# Binding along a strand and helix of a DUF3090 protein

A tryptophan on a helix is the landmark of this site on the DUF3090 domain-containing protein from Chloroflexota. Beside the helix runs a strand whose backbone is open to hydrogen bonding with a partner, here a 92-residue minibinder.

Target sequence: MPNRAIDLNPVSRVTVGAIGEPGRRTFYIQARKGSELVTLICEKEQVSALCLALQQWLDELRVKYPKGANFVRLNTDMELEQPFTPIFRVGQMGLGYDEKNDLIVLVLTELLPEDVDQDKATTIRLFCSRAQIDAFSRHGMEVVAKGRPICPLCGKPMDPEGNVEGFCPRRNGHADEIIFA

Starting binder: MRKWLPVSTRFRFKDKNGKPRRATASLFPGKKGGKPNVEVRVLVRDDDDGEPEEIELTEEEKKELLDAASDEKLTLNDTFKLLVKIVKKHLQ

Modelled complex:
């Protein structure tokens, strides 16, 4: 059977959220196109990595494709919509760019058991505007940090006493830009 | 601008002692000092629950990933397959 691919192009809404008690929260990525609602379950680390990568991607797009850089920042409701029934648990996350339409593509692939043919994994591609990704990534960072406030200087979570572990004024001091060789 | 960017993969495996483990690998290809670079974060934990352990890849493993991330012939899925292979080899 061929690889299953589902495209929401473009999404009318994309968000991220978490449900549950601190330390035991379940994370979801959710997108809508028209009447179709897609909910995917994922891990805190995946959301954190995705949101950080998206911020870097937006910076790269602002430089490389500046015509789209002047978007209006969205102030939409980012809460998860019921039902929370996920289609699948995310195993792999990647990003793409639809240059023709200036859309950022979230490529989200199903987590399958190790003993299953990995080529059978379902992939969902969410085609999002820069404004949607800006809102998504900012909200996702807040969701990841929920239960611990965010340091206004470095953006890292603080412990209950207000201290930041390994204080860092730079969020992305590891790499200057994302590589496209 | 690269057409695809690998961000994260999560997979289960059995370590060298046969114990089930779970890995989350995050990849950030970029530049440092004008030269191609890659940041890789690998978190490993017991499959049920536990504190994750961060694993450092060797410079050789990082170079292999950087080469794959720079290869225009590889798809996103190809890059993830290689990432999983490298991480498993390091941990098994």
């Amino acid at each position: 059977m061929p690889n299953r691919a589902i495209d929401l192009n473009p999404v009318s809404r994309v968000t991220v959220g978490a449900i549950g008690e601190p330390g035991r929260r379940t994370f979801y990525i959710q997108a809508r196109k028209g009447s179709e609602l897609v909910t995917l379950i994922c891990e805190k680390e995946q959301v954190s990595a995705l949101c950080l990568a998206l911020q870097q991607w937006l910076d790269e797009l602002r430089v490389k494709y500046p015509k789209g850089a002047n978007f209006v920042r969205l102030n939409t409701d980012m809460e998860l919509e019921q039902p929370f029934t996920p289609i699948f648990r995310v195993g792999q996350m990647g990003l793409g760019y639809d240059e023709k339409n200036d859309l950022i593509v979230l490529v989200l692939t199903e987590l399958l058991p190790e003993d299953v043919d990995q080529d059978k994994a379902t992939t969902i591609r969410l085609f999002c505007s820069r404004a949607q990704i800006d809102a998504f990534s900012r909200h996702g960072m807040e969701v990841v940090a929920k239960g611990r406030p965010i340091c206004p200087l470095c953006g890292k979570p603080m412990d209950p006493e207000g201290n930041v572990e390994g204080f860092c004024p730079r969020r992305n001091g590891h790499a200057d830009e994302i590589i496209f060789a | 601008m690269r057409k695809w960017l690998p961000v994260s993969t999560r997979f289960r495996f059995k370590d060298k002692n046969g114990k089930p483990r779970r890995a989350t690998a995050s990849l950030f290809p970029g530049k440092k000092g004008g030269k191609p670079n890659v940041e890789v974060r690998v978190l490993v934990r017991d499959d049920d629950d536990g504190e994750p352990e961060e694993i450092e890849l060797t410079e050789e493993e990082k170079k292999e990933l950087l080469d794959a991330a720079s290869d225009e012939k590889l798809t996103l899925n190809d890059t993830f397959k290689l990432l999983v292979k490298i991480v498993k080899k390091h941990l098994q």

All structures and binding effects here are computed, not measured, and may be mistaken.

At the start, binder residues Leu5, Val7, Ser8 and Arg10 form backbone hydrogen bonds along target Leu95, Met93 and Gly91. Each design is compared with the reference, the best design so far, and its mutations are kept only if it becomes the new reference. Residues belong to the binder unless marked as the target's.

## The N-terminus and outer strands

What is the predicted net effect of R2I+P29F on binding?

Result: A large loss. Arg2 only grazes target Trp57 and Pro29 has no lasting contact, yet the mutant cannot be placed reliably on the target. These sparse contacts do not explain the loss.

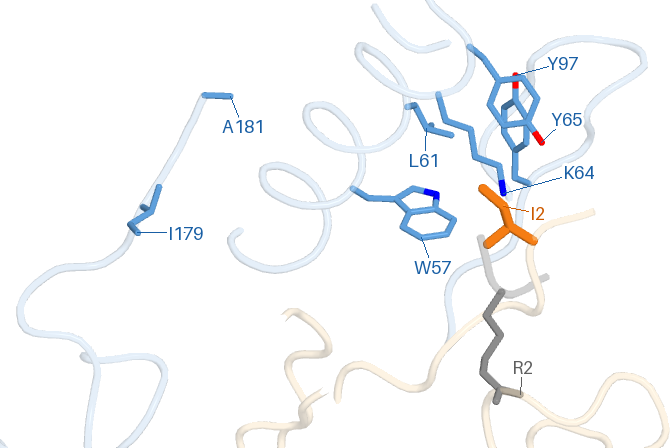
R2I near target Trp57, Leu61 and Lys64, with the old side chain gray, the new one orange and target residues blue. Only one of the repeated predictions is pictured each time, with dashes for its possible hydrogen bonds; the description keeps to bonds found in a majority of the models.

Is K32E+L43R expected to hurt binding?

Result: Yes, binding suffers. Position 32 stays out of contact. Leu43 rests against target Glu45, whereas Arg43 forms a salt bridge with target Glu43. The binder shifts, and Leu5 loses its backbone bond to target Leu95 and its packing against target Trp57. The new charge pair may not repay the disturbed strand pairing.

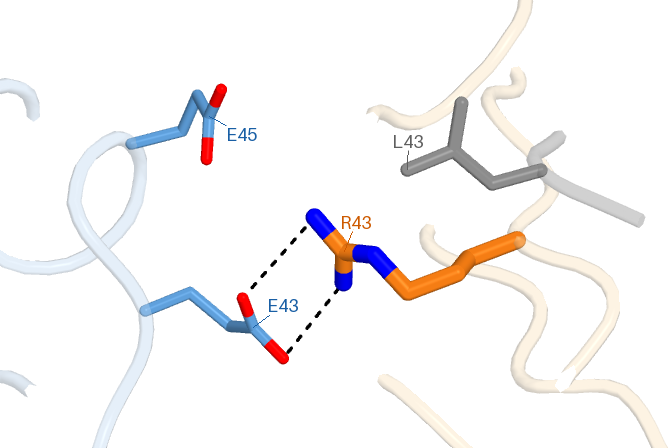
L43R with target Glu43 and Glu45, the old binder overlaid on the new pose.

## The first strand and second helix

Does K14G+K88L leave the target more firmly bound in the model?

Result: No, far less firmly. In the reference, Lys14 brushes target Glu114 and Lys88 forms a salt bridge with it. The mutant has no dependable pose. Removing positive charge near that glutamate could contribute, as could putting a flexible glycine in a strand.

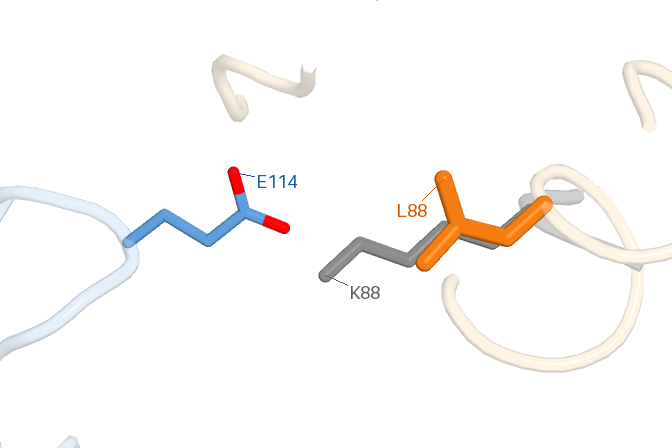
K88L with target Glu114, the variant overlaid on the earlier pose.

Does S8A+N77K weaken or strengthen the predicted association?

Result: It strengthens it greatly, and this becomes the reference. Ala8 keeps serine's backbone bond to target Met93. Asn77 hardly reaches target Gln92, while the longer, positive Lys77 pairs with target Asp119. Pro29 also gains contact with target Leu52. The salt bridge plausibly helps, but neither mutation is tested alone.

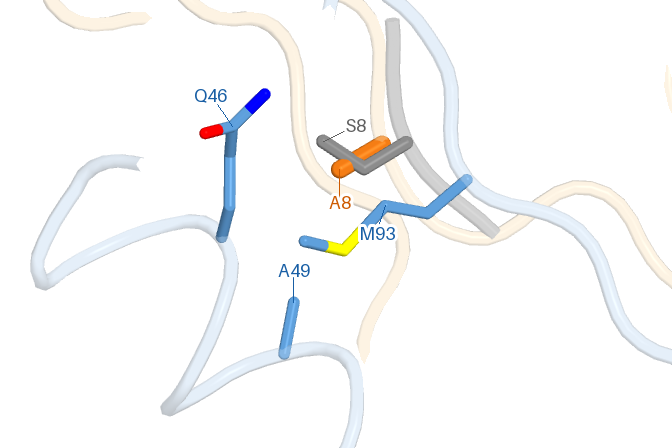
S8A with target Gln46, Ala49 and Met93.

Could L5Y+S26N+K77E+F80N give a tighter modelled hold?

Result: No, a much looser one. Tyr5 still touches target Leu95 but loses leucine's backbone bond to it and the contact with target Trp57. Glu77 replaces attraction to target Asp119 with like charges, and Asn80 loses phenylalanine's packing against target Met93. Any of these could outweigh the closer contact Asn26 makes with target Ala49.

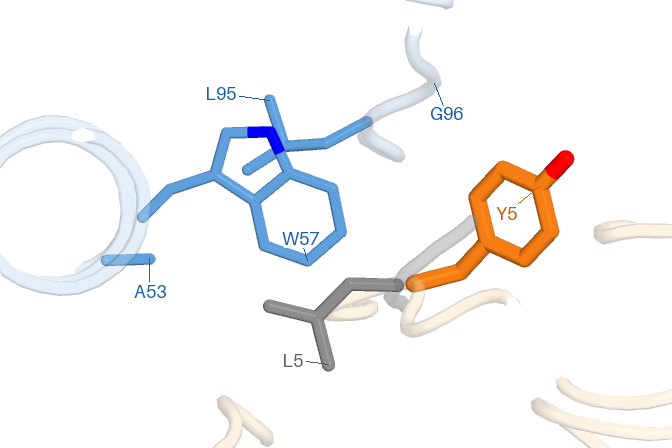
L5Y with target Ala53, Trp57, Leu95 and Gly96.

## The sheet against the target's helix

Is L5R+R12D a predicted gain in affinity?

Result: Yes, predicted affinity improves, and this becomes the reference. Arg5 keeps leucine's contacts, adds packing against target Ala53 and hydrogen-bonds to target Gln56. Its hydrocarbon stem and polar tip seem suited to this mixed surface. Asp12 sits near the like charge of target Glu114, which Arg12 only skims. Elsewhere, Asp48 gains hydrogen bonding to target Gly23, while Arg10 loses its salt bridge to target Glu43.

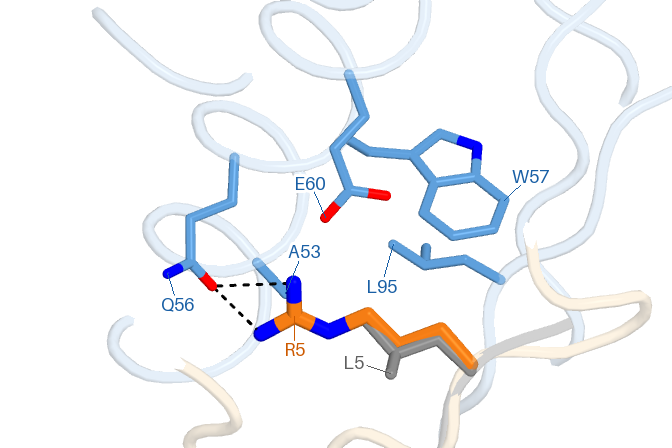
L5R with target Ala53, Gln56, Trp57 and Leu95.

What net effect is computed for F13Y+T24I?

Result: Essentially none. Neither ring at position 13 engages the target. On the second strand, Ile24 extends threonine's contact with target Glu45 to target Glu43 and Gln46. Arg10 gives up packing against those same neighbors but regains its salt bridge, so the changes may cancel.

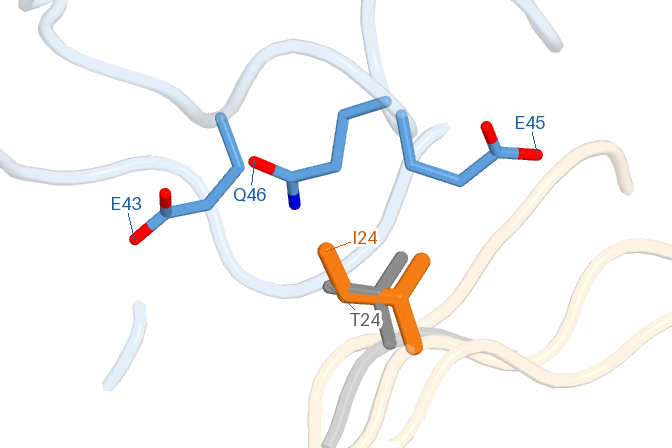
T24I with target Glu43, Glu45 and Gln46.

Would R5L+F13Y hurt predicted binding?

Result: Yes, it suffers. Leu5 retains the backbone bond to target Leu95 but lacks arginine's contacts with target Ala53 and Gln56. Tyr13 again has no lasting contact and was tolerated in the previous design, making R5L the likelier cause.

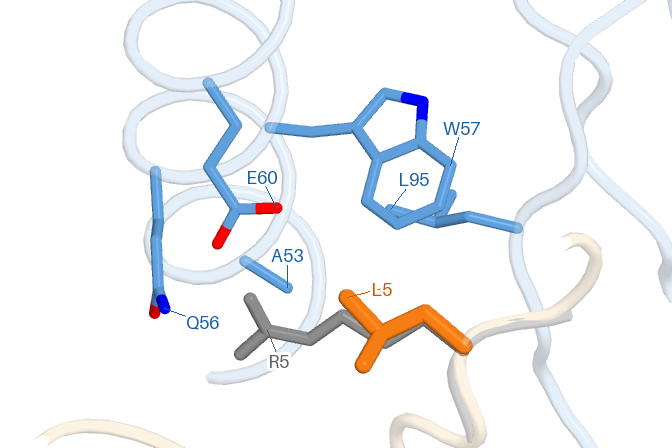
R5L with target Ala53, Gln56, Trp57 and Leu95.

Is the target expected to be bound more firmly with A8H+T24N?

Result: No, about as firmly. His8 keeps the backbone bond and adds packing against target Gln46, Ala49 and Met93, while Asn24, like threonine, touches target Glu45. Arg5 and Val7 lose some packing, which may offset what the larger histidine adds.

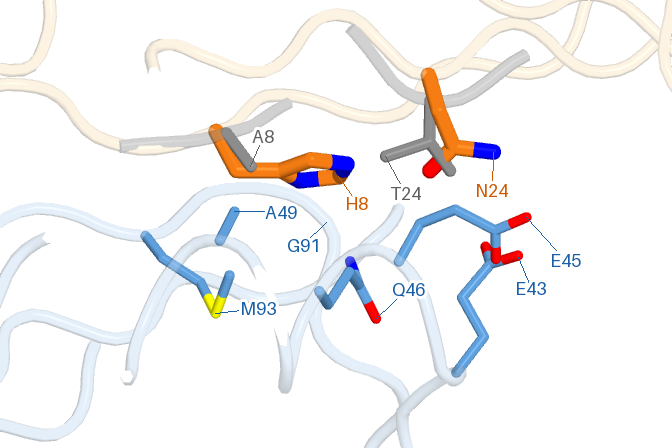
A8H+T24N with target Glu45, Gln46, Ala49 and Met93.

## The sheet and the acidic loop

Does W4T+V7W+D48Q+D49W weaken or strengthen the computed association?

Result: It weakens it greatly, leaving no trustworthy pose. Val7 nestles between the target's helix and strand, against target Ala49, Leu50, Ala53 and Leu95, where tryptophan probably cannot fit. The loop also loses the charges that pair Asp48 with target Arg25 and Lys44, and Asp49 with target Arg148. Trp4 makes only light contact in this reference. No single mutation can be blamed.

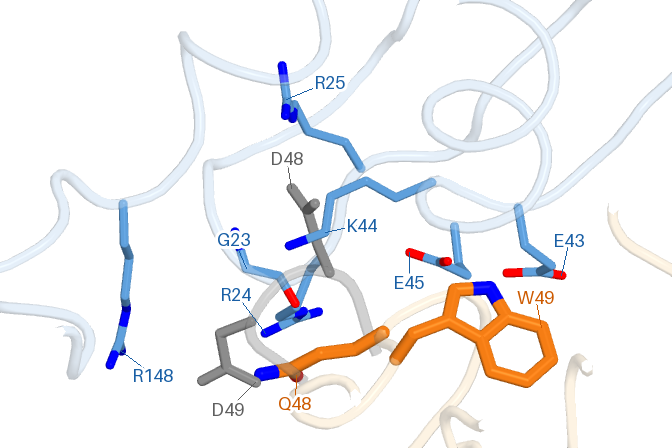
D48Q+D49W with target Gly23, Arg25, Lys44 and Arg148, the variant overlaid on the earlier pose.

Could R5L+T9I+F28L+R45Y tighten the predicted hold?

Result: Yes, the hold tightens, and this becomes the reference. In a shifted pose, Ile9, a branched residue suited to strands, presses against target Gln92, which threonine only grazes. Leu28 meets target Ala53, where phenylalanine met target Ala49 and Leu52. Tyr45 hydrogen-bonds to target Glu45, whereas Arg45 had no stable contact in the outgoing reference. Leu5 holds only target Leu95. Since R5L earlier accompanied a loss, the other mutations probably compensate for it.

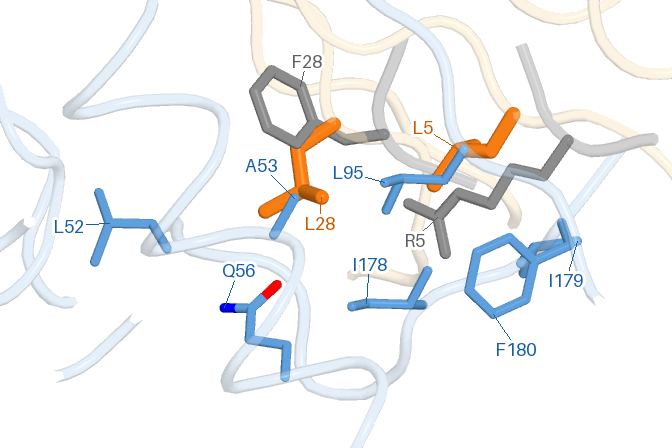
R5L+F28L with target Leu52, Ala53, Gln56 and Leu95.

Does W4L+A8N bring a gain in computed affinity?

Result: No, it falls sharply. Trp4 spans target Leu95, Gly96 and Val107, while the smaller Leu4 reaches only the first of these. Asn8 adds a hydrogen bond to target Gln46, but Met1 loses target Leu61 and Val7 loses target Leu50. Reduced nonpolar packing is a plausible cause, especially as position 8 earlier accommodated histidine, though Asn8 may contribute.

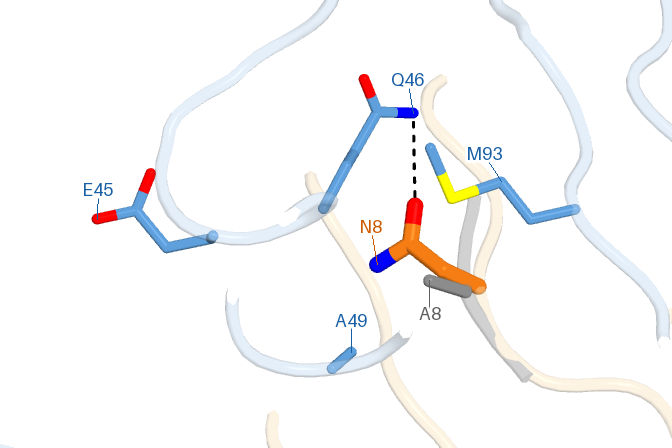
A8N with target Gln46, Ala49 and Met93.

## The helices, third strand and rim

What is the net effect of R2K+S70D on modelled binding?

Result: None to speak of. Lys2 makes glancing contact with target Trp57, where arginine has no steady partner. Position 70, on the first helix, stays out of contact with either side chain.

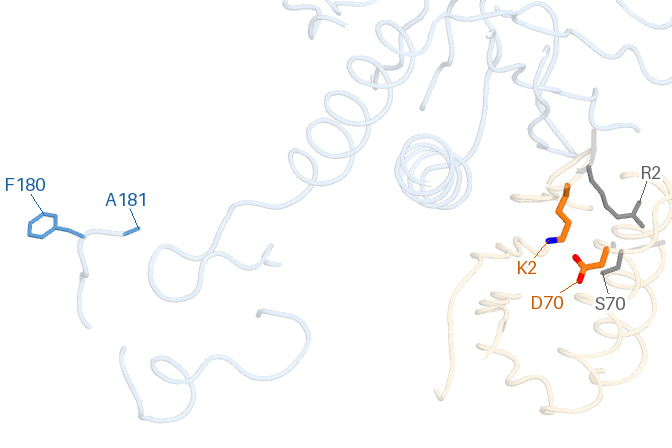
R2K+S70D with target Phe180 and Ala181.

Is A8K+L43K+A69I+F80I predicted to hurt binding?

Result: Yes, badly, and no reliable pose emerges. In the reference, Ala8 lies against target Gln46 and Met93, Leu43 against target Glu45, and Phe80 against target Gln92 and Met93, while Ala69 is off the interface. A charge crowded in at position 8 or the loss of the Phe80 ring could be responsible, but their effects cannot be separated from the rest.

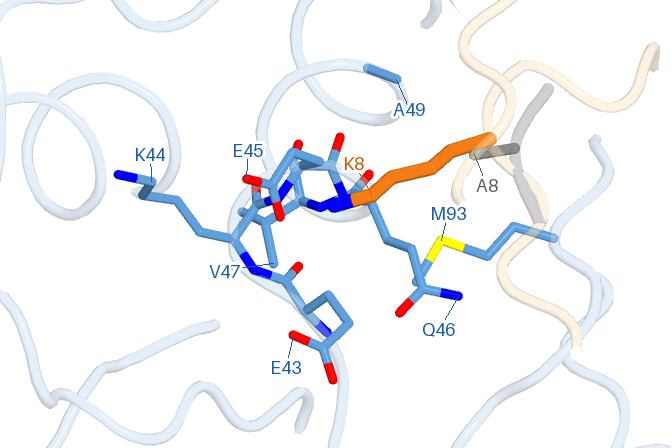
A8K with target Gln46, Ala49 and Met93, the variant overlaid on the earlier pose.

Does the model bind the target more firmly with G34A+E39D?

Result: No, about as firmly. Neither loop position 34 nor third-strand position 39 keeps steady contact before or after, which probably explains why these modest changes matter little.

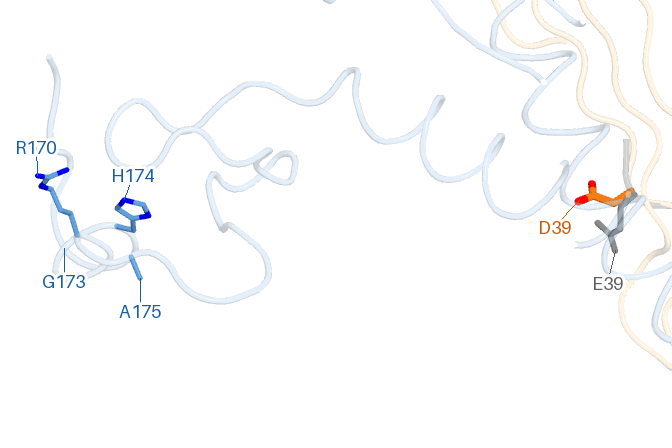
E39D with target Arg170, Gly173, His174 and Ala175.

Is R2P+A69V expected to weaken or strengthen the association?

Result: It does neither appreciably. Both original residues lack steady contacts. Pro2 just brushes target Trp57, and Val69 remains off the interface. The salt bridge from Lys77 to target Asp119, absent in this reference, returns without evident benefit.

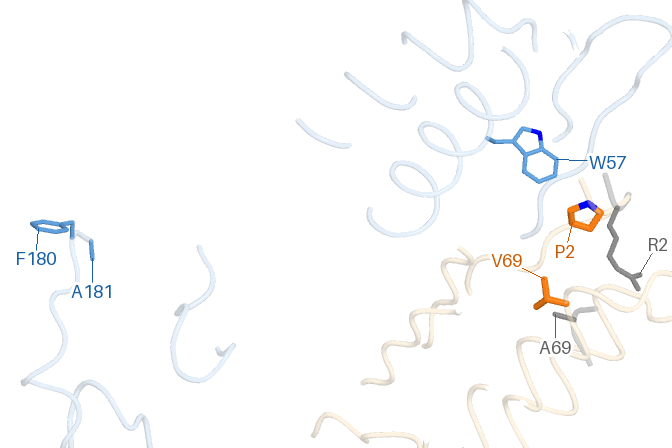
R2P+A69V with target Trp57, Phe180 and Ala181.

Could R22Y+K77D give a tighter computed hold?

Result: No, the hold stays similar. Tyr22 gives up arginine's salt bridge to target Glu43. Asp77 hydrogen-bonds to target Gln92, which Lys77 touches only lightly. At target Glu45, a salt bridge from Arg41 replaces the hydrogen bond from Tyr45. These polar exchanges appear to balance.

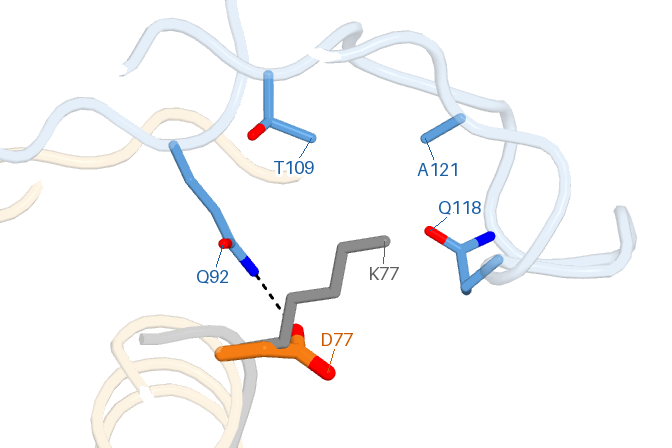
K77D with target Gln92, Thr109, Gln118 and Ala121.

## The whole interface

The best design carries S8A+T9I+R12D+F28L+R45Y+N77K, with position 5 back at leucine, and is predicted to bind far better than the start.

Final binder: MRKWLPVAIRFDFKDKNGKPRRATASLLPGKKGGKPNVEVRVLVYDDDDGEPEEIELTEEEKKELLDAASDEKLTLKDTFKLLVKIVKKHLQ

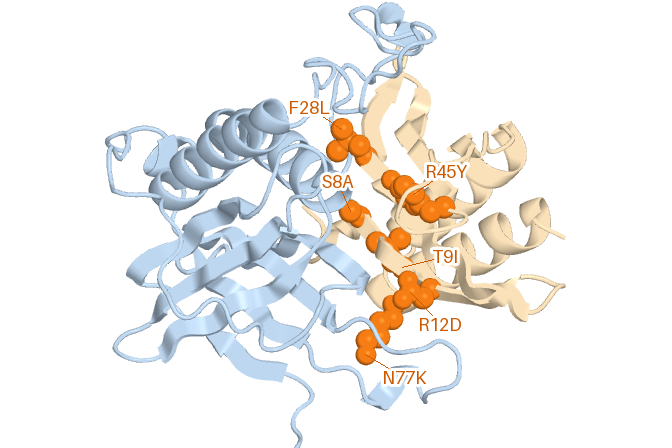
The final complex, with the target pale blue, the binder pale orange and side chains that differ from the start as orange spheres.

The predictions favor a binder strand that pairs its backbone with target Gly91, Met93 and Leu95 through positions 5, 7, 8 and 10. Around it, they favor a broad aromatic at 4, a compact nonpolar residue at 7 and alanine at 8, where histidine is also tolerated. Position 5 takes leucine or arginine, with arginine apparently ahead in the closest comparison. Met1 covers target Trp57, while Leu76 and Phe80 cover the target's strand. Ile9, Leu28 and Tyr45 are supported as a group.

At the rim, the favored design sets Arg10 and Arg22 against target Glu43, and Lys88 against target Glu114. An extra salt bridge does not guarantee a predicted gain, however, and positions 22 and 77 can give up their positive charges together at little cost.

The predictions argue against disturbing the strand pairing, shrinking Trp4, enlarging Val7, replacing Phe80, putting a positive charge at 43, or stripping charges from Lys14, Lys88, Asp48 and Asp49. Each of these cautions is an inference from mutations made in combination.